Design review of an antibody Fv against a bacterial DUF302 domain-containing protein

Target sequence: MNYYFAKTLPIDFDDAVRRTTEVLKAEGFGIVTEIDIQDTLKRKINIDFRRYRILGACNPVLAHEALQIEDKVGTMLPCNVVVQDIGGGRTEVAAIDPVASMQAIDNPRLKDAAARVQAKLRRVIEGL

Starting Fv: VH: QITLKESGPTLVKPTQTLTLTCTVSGFDVAYQSVHWIRQPPGKALEWLGVIWPGNQANYNAAFMSRLTITKDNSKNQVVLTMNNMDPVDTATYYCARRGNDTFDLAYWGQGTLVTVSS VL: DIQMTQSPSSLSASVGDRVTITCKASQDIRDGLAWYQQKPGKAPKLLIYDASERATGVPDRFSGSGYGTDFTFTISSLQPEDIATYFCQQRKSSPLTFGQGTKLEIK

Predicted complex (target, then binder):
């Protein structure tokens, strides 16, 4: 089982971050966290790295529902979307598959909520 | 003192494979990226690609089908391999590293001229 | 690919003159522009990065400005050792691309 959905875009990194943010918003996800991996690795351990961004995407209605069902599900929130520069004028976007990531959670009521988030994230990647 | 030096053949026949080695000193390729750039005589510089510490390489799409960049961390060397050389590939080839305060290329090797002819 | 177009292609000026070179990007590169000096038979030398920041050890007569698509490189008082070709480079998008260069000569 693959733990992500991914698509390669023929656009530069900054435009891909902007486009990903727009498509996430259309599916009800706001960006609540953002991690610049390139900058972080340079500043903290002096390691050079390609442009790589982690976007923490949150749909508040779905997150609240999931937290009511399983109080420790917050260890798997927010839904991460990765944007990375892969060269050749191309950028890759990958979103977590929450059905795959939550397989360790033995709670049948969470399964339906995870499937709805999965469907939305699949549409995000397909709509890039 | 950070230094880079290109080495390899100066004459290559059409269709042959070029292999150039960049030997670096004053930093560790396990933690710093190295770029390859070439300059045809009298023309603009052309960026070829970069190899990252994790051994991932990003290439200029124009050369991607015949270009490979690899490295050997134990020797502090980065290797450019370019297949199917053509006379238009005649150029001075440079390896380079970013500056300490910038992602732009502050440290360059002296360059090596590679001539592609029969 | 982002095209970098420099103007002029060559330039002749006297010692002490103010010299200006422009660079235009085919798309918005924000401040992701560098300026290099290259003397014959030598590797490029980084002068300016992030459009306006001088690299370490670069004299303050060299400066850069601009944002977006239009960029300017200036030598405030030309010195004899400034004979070289100057070119811009964008880092916003892969592949990195370079201007064709401006050859600077002293009268």
């Amino acid at each position: 089982m693959n733990y992500y959905f991914a698509k390669t875009l023929p656009i530069d990194f900054d435009d891909a971050v902007r486009r990903t943010t727009e498509v996430l918003k259309a599916e009800g996800f706001g960006i609540v966290t953002e991690i610049d991996i390139q900058d972080t690795l340079k500043r903290k351990i002096n390691i050079d790295f390609r442009r790589y961004r982690i976007l923490g995407a949150c749909n508040p209605v779905l997150a609240h529902e999931a937290l009511q069902i399983e109080d420790k599900v917050g260890t798997m929130l927010p839904c991460n979307v990765v944007v990375q520069d892969i060269g050749g004028g191309r950028t890759e976007v990958a979103a977590i598959d929450p059905v795959a990531s939550m397989q360790a959670i033995d709670n049948p009521r969470l399964k339906d909520a995870a499937a709805r988030v999965q469907a939305k994230l699949r549409r995000v990647i397909e709509g890039l | 003192q950070i230094t880079l030096k290109e080495s390899g053949p100066t004459l290559v026949k059409p269709t042959q494979t070029l292999t150039l080695t960049c030997t670096v000193s004053g930093f560790d390729v396990a933690y710093q990226s190295v770029h390859w750039i070439r300059q045809p005589p009298g023309k603009a510089l052309e960026w070829l690609g970069v190899i990252w510490p994790g051994n991932q390489a990003n290439y200029n799409a124009a050369f991607m089908s015949r270009l490979t960049i690899t490295k050997d961390n134990s020797k502090n060397q980065v290797v450019l391999t370019m297949n199917n050389m053509d006379p238009v590939d005649t150029a001075t080839y440079y390896c380079a590293r970013r500056g300490n305060d910038t992602f732009d290329l502050a440290y360059w090797g002296q360059g090596t001229l590679v001539t592609v002819s029969s | 690919d982002i095209q970098m177009t420099q103007s002029p292609s060559s330039l002749s000026a006297s010692v002490g003159d103010r010299v200006t070179i422009t660079c235009k990007a085919s798309q918005d590169i924000r401040d992701g522009l560098a300026w290099y000096q290259q003397k014959p038979g030598k590797a490029p030398k980084l002068l300016i990065y992030d459009a306006s920041e001088r690299a370490t050890g670069v004299p303050d007569r060299f400066s850069g400005s601009g944002y977006g698509t239009d960029f300017t490189f200036t030598i405030s008082s030309l010195q004899p050792e400034d004979i070289a070709t100057y070119f811009c480079q964008q880092r916003k998008s892969s592949p990195l691309t370079f201007g064709q260069g401006t050859k600077l000569e002293i009268k």

Numbering is sequential along each chain rather than by an antibody scheme. Binder residues are marked VH or VL, and unmarked residues are the target's. The site centred on the loop from N46 to R51, where VH Y31, VH S33, VH W52, VH P53 and VH R98 all met D48. Nearby, VH F103 lay against helical Q38 and K42, while CDR-H2 and CDR-L3 reached the stretch from D85 to G89. VL R30 and VL K92 formed salt bridges with D14 and D12, respectively.

All structures and outcomes here were computed, not measured. Each trial was built on, and compared with, the best design so far, called the incumbent.

Trial 1. The VH S33Y substitution was predicted to hurt binding. The CDR-H1 serine had sat against D48, hydrogen bonding to it through both backbone and hydroxyl. The variant could not be placed reliably, but a tyrosine ring plausibly disturbed this short-range polar fit. The serine stayed.

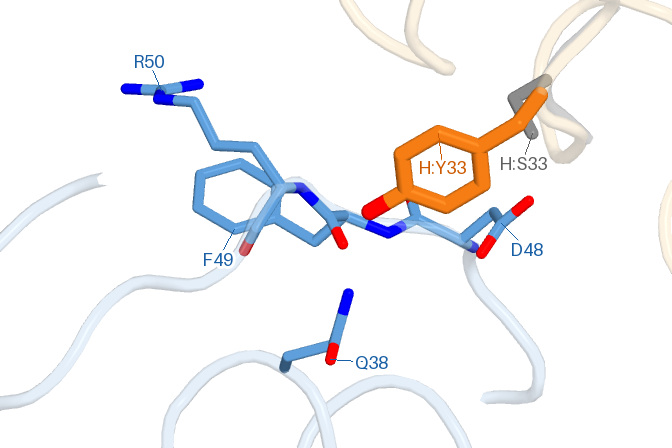
VH S33Y overlaid on the earlier pose near Q38, D48, F49 and R50, with the old side chain gray, the new one orange and target residues blue. Only one of the repeated predictions is pictured each time, with dashes for its possible hydrogen bonds; a bond that most other predictions lack is treated as absent in the text.

Trial 2. With VH Y31K and VH N58Y engineered in, the Fv was modelled as a looser partner. VH Y31 had rested on I47 and shared a backbone hydrogen bond with D48. VH N58, in CDR-H2, had bonded to the D85 backbone and touched I86 and G87. No dependable pose emerged, and the pair was dropped with neither substitution isolated as the cause.

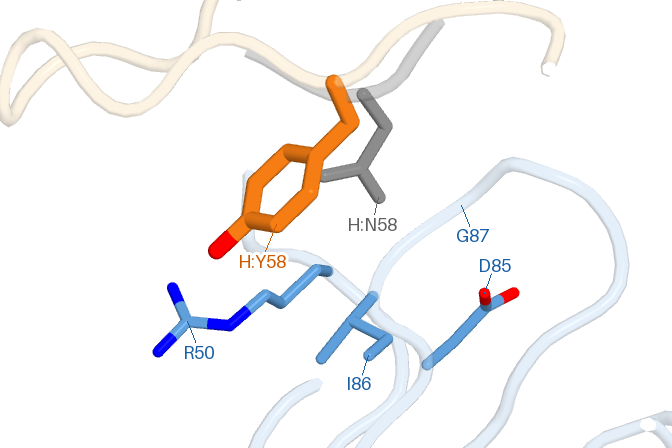
VH N58Y overlaid on the earlier pose, with R50, D85, I86 and G87.

Trial 3. The VL S94L variant was a weaker predicted binder than the incumbent. This CDR-L3 serine had made a backbone-to-backbone hydrogen bond with G89. Leucine could in principle keep that bond, so its bulk may have hindered the close approach to this glycine-rich stretch, though the variant's placement was too uncertain to tell.

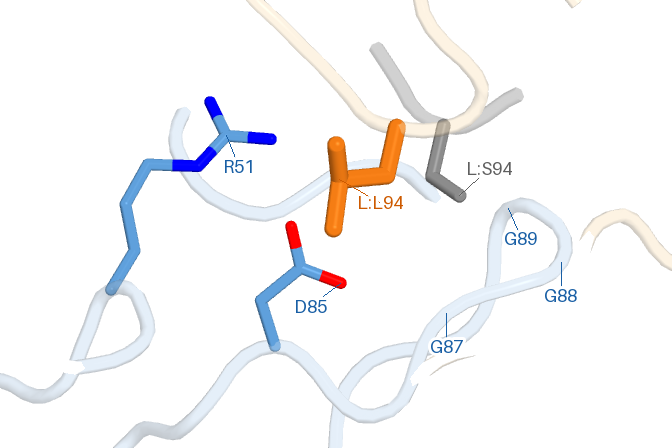
VL S94L with R51, D85, G87, G88 and G89.

Trial 4. VH Y31E weakened computed affinity for the target. It replaced the aromatic ring lying on I47 with a carboxylate, a poor match for a hydrophobic side chain and possibly for acidic D48 next door. This reading was an inference, as no trustworthy pose resulted, but it fitted trial 2, which also exchanged the ring for a charge.

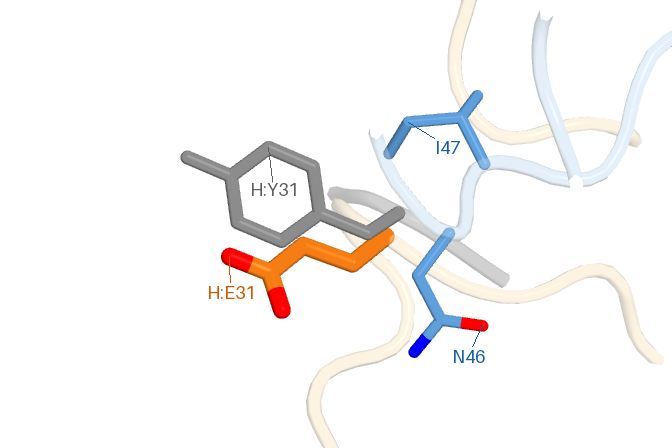
VH Y31E beside N46 and I47.

Trial 5. With the incumbent as the baseline, VH Q32F raised predicted affinity. The CDR-H1 glutamine had hydrogen bonded to the N46 backbone, whereas phenylalanine only grazed N46 and D48, which hardly explained the gain. New hydrogen bonds appeared elsewhere, from VH R98 to N46 and from VL S93 to D12, so the benefit may have been indirect. VH Q32F was carried forward.

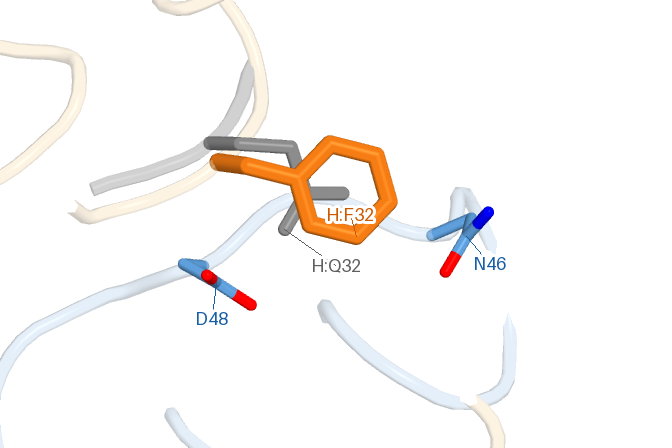
VH Q32F beside N46 and D48.

Trial 6. The VL K92R substitution was about neutral for modelled binding. Lysine had formed a salt bridge with D12 and leaned on D14. Arginine kept the backbone hydrogen bond to R51 but paired with D14 instead, and VL R30 lost its own bridge to D14. The charges seemed to have changed partners without net benefit, and lysine was retained.

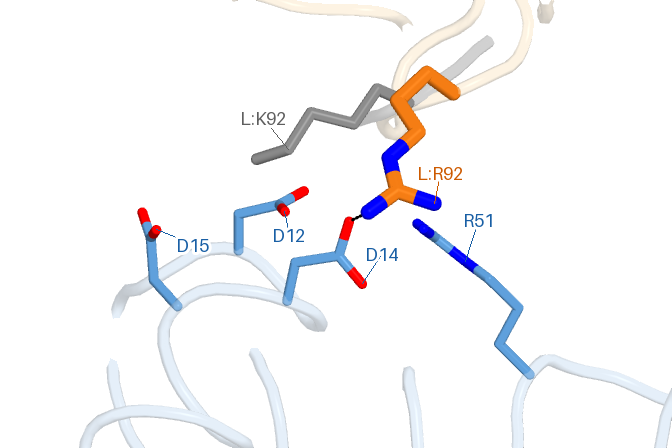
VL K92R with D12, D14, D15 and R51.

Trial 7. Once VH G54Y was built in, the Fv was expected to be a looser partner. The CDR-H2 glycine had made no consistent contact, and tyrosine merely brushed I47. Meanwhile VH N58 lost its hydrogen bond to the D85 backbone, and VH Y59 and VH A61 came away from G88. The ring apparently gained too little to offset those losses, and the incumbent stood.

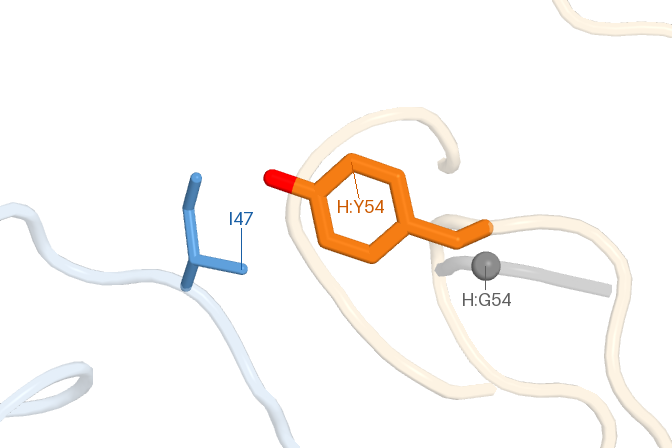
VH G54Y beside I47.

Trial 8. The variant carrying VH P53K and VL K92Q was a far weaker predicted binder than the incumbent. The proline had nestled against I47 and D48, and the VL lysine had supplied the salt bridge to D12. No reliable complex was obtained. Losing a rigid nonpolar contact or a complementary charge could each have been costly, but the trial did not separate them.

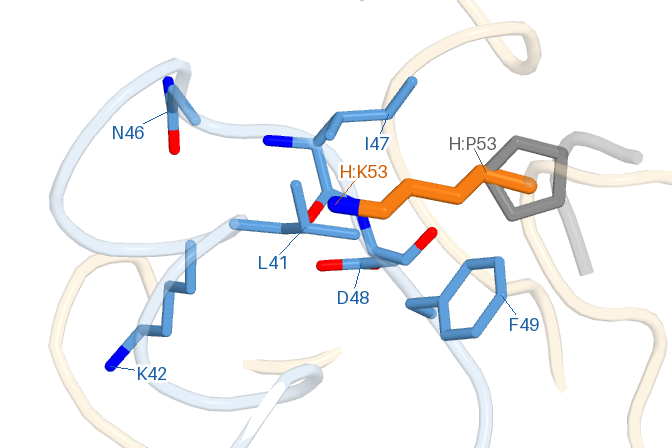
VH P53K overlaid on the earlier pose, with L41, K42 and N46 through F49.

Trial 9. VH N58Y improved computed affinity for the target. Asparagine had bonded to the D85 backbone and touched G87. Tyrosine preserved both interactions and also lay against R50, D85 and I86. That broader surface seemed to outweigh the loss of the G88 contacts of VH Y59 and VH A61, and of the bond from VH R98 to N46. The substitution was carried forward. It also cast suspicion on VH Y31K in trial 2, although that background lacked VH Q32F.

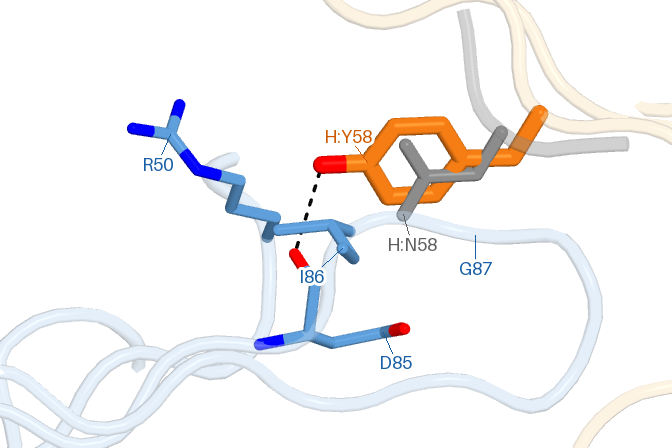
VH N58Y with R50, D85, I86 and G87.

Trial 10. Relative to the incumbent, VH G54Y together with VH F103Y raised predicted affinity. Where glycine had made no lasting contact, VH Y54 now lay on F49 and hydrogen bonded to both the backbone and side chain of R50. In CDR-H3, VH Y103 kept the ring's contacts with Q38 and K42, added D48 and bonded to the F49 backbone, presumably through its new hydroxyl. The close approach of like charges between VH R98 and K42 also disappeared. Both substitutions were carried forward, though neither could be credited alone. VH G54Y had done poorly in trial 7, so its fit probably depended on the surrounding residues.

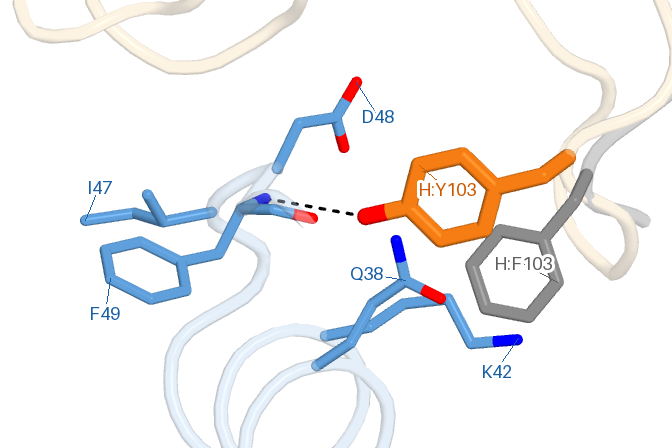
VH F103Y with Q38, K42, I47, D48 and F49.

Trial 11. The VL R91S substitution was predicted to hurt binding severely. The CDR-L3 arginine had hydrogen bonded to R51 through its backbone, despite bringing two positive charges close. Serine removed that repulsion but held no stable contact. The hydrogen bonds from VH Y54 to R50 and from VH Y58 to D85 went too, suggesting that the arginine helped seat the wider interface. It was kept.

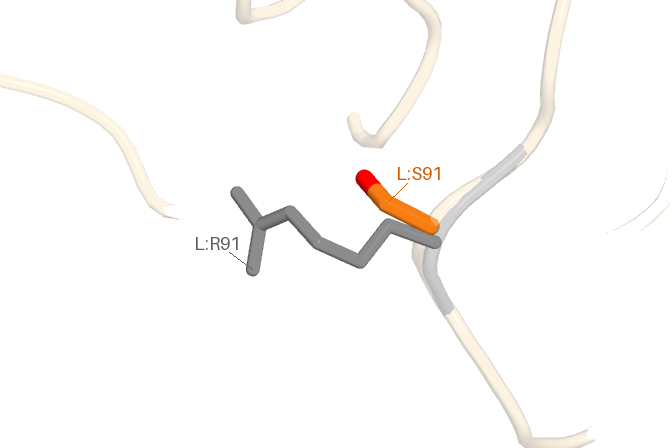
VL R91S, with the earlier binder overlaid on the new pose and no target residue near enough to draw.

Trial 12. Engineering in VH W52L and VH Y103S made the Fv a far looser partner in the prediction. Tryptophan had spanned D48, F49 and R50, while tyrosine had linked Q38 and K42 to the central loop. The variant had no convincing pose. Shrinking both aromatics likely stripped much of the core contact surface, though their separate shares remained unknown.

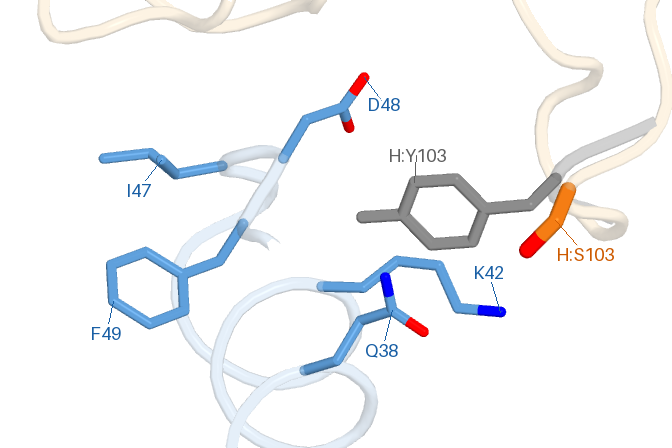
VH Y103S overlaid on the earlier pose, with Q38, K42, I47, D48 and F49.

Trial 13. VL R91I greatly weakened modelled affinity for the target. The arginine whose backbone had bonded to R51 gave way to a branched hydrophobic residue, and the complex could not be placed with confidence. Since serine had fared badly too, arginine's length or charge appeared to matter, for reasons its target contacts did not reveal.

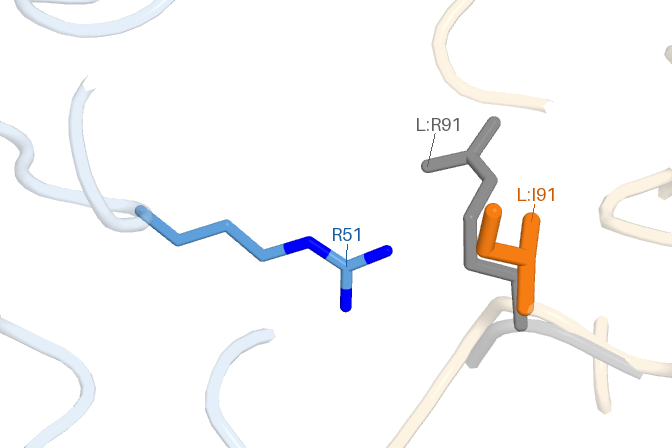
VL R91I overlaid on the earlier pose, beside R51.

Trial 14. Against the incumbent, VH S33Y with VL S94H sharply lowered predicted affinity. Tyrosine still touched D48 and bonded to it through the backbone, but exchanged serine's side-chain bond to D48 for one to the F49 backbone. Histidine lost the faint contact VL S94 still had with G89. The pose shifted: VH N100 gained a hydrogen bond to N46, but VH F32 left D48, and VH W52 left D48 and F49. Crowding by VH Y33 would agree with trial 1, although a larger residue in place of VL S94 had also hurt in trial 3. Neither substitution was kept.

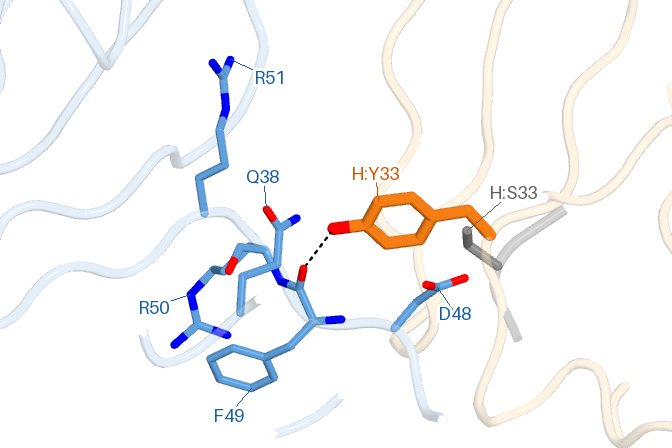
VH S33Y with Q38, D48, F49, R50 and R51.

The best design overall came from trial 10 and carried VH Q32F, VH G54Y, VH N58Y and VH F103Y, with VL unchanged. Its predicted binding was far better than that of the starting Fv, and its interface was modelled with moderate confidence.

Final Fv: VH: QITLKESGPTLVKPTQTLTLTCTVSGFDVAYFSVHWIRQPPGKALEWLGVIWPYNQAYYNAAFMSRLTITKDNSKNQVVLTMNNMDPVDTATYYCARRGNDTYDLAYWGQGTLVTVSS VL: DIQMTQSPSSLSASVGDRVTITCKASQDIRDGLAWYQQKPGKAPKLLIYDASERATGVPDRFSGSGYGTDFTFTISSLQPEDIATYFCQQRKSSPLTFGQGTKLEIK

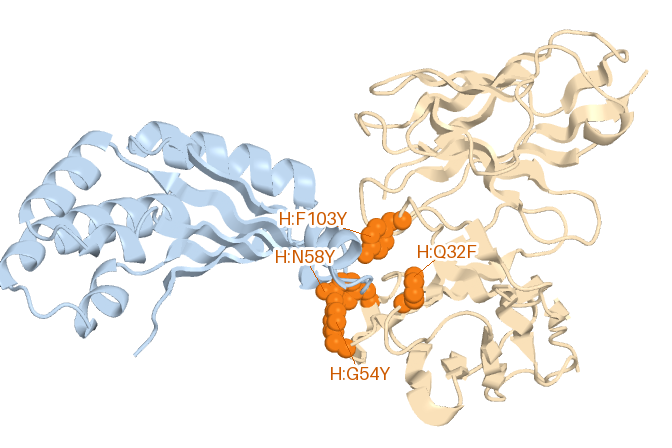
The final complex, with the target pale blue, the binder pale orange and side chains that differ from the start as orange spheres.

The predictions favored a binder that enclosed the D48 to R50 segment with aromatic rings and close polar contacts. At D48, that meant a small hydrogen-bonding side chain at VH 33 and a salt bridge from VH R98, with VH Y31, VH W52 and VH P53 covering the loop. Phenylalanine was preferred to glutamine at VH 32, perhaps indirectly. Tyrosine, which can pack and also bond to exposed backbone, suited VH 58 beside D85 and, on that background, VH 54 and VH 103 as a pair. On VL, the favored designs kept positive residues at 30 and 92 facing the acidic patch of D12, D14 and D15, and arginine at 91 despite nearby R51. The predictions disfavored bulk at VH 33 or VL 94, charge at VH 31, and tyrosine at VH 54 without the other new tyrosines. On evidence from paired substitutions only, they also argued against shrinking VH W52 and VH Y103, or replacing VH P53 while neutralizing VL K92.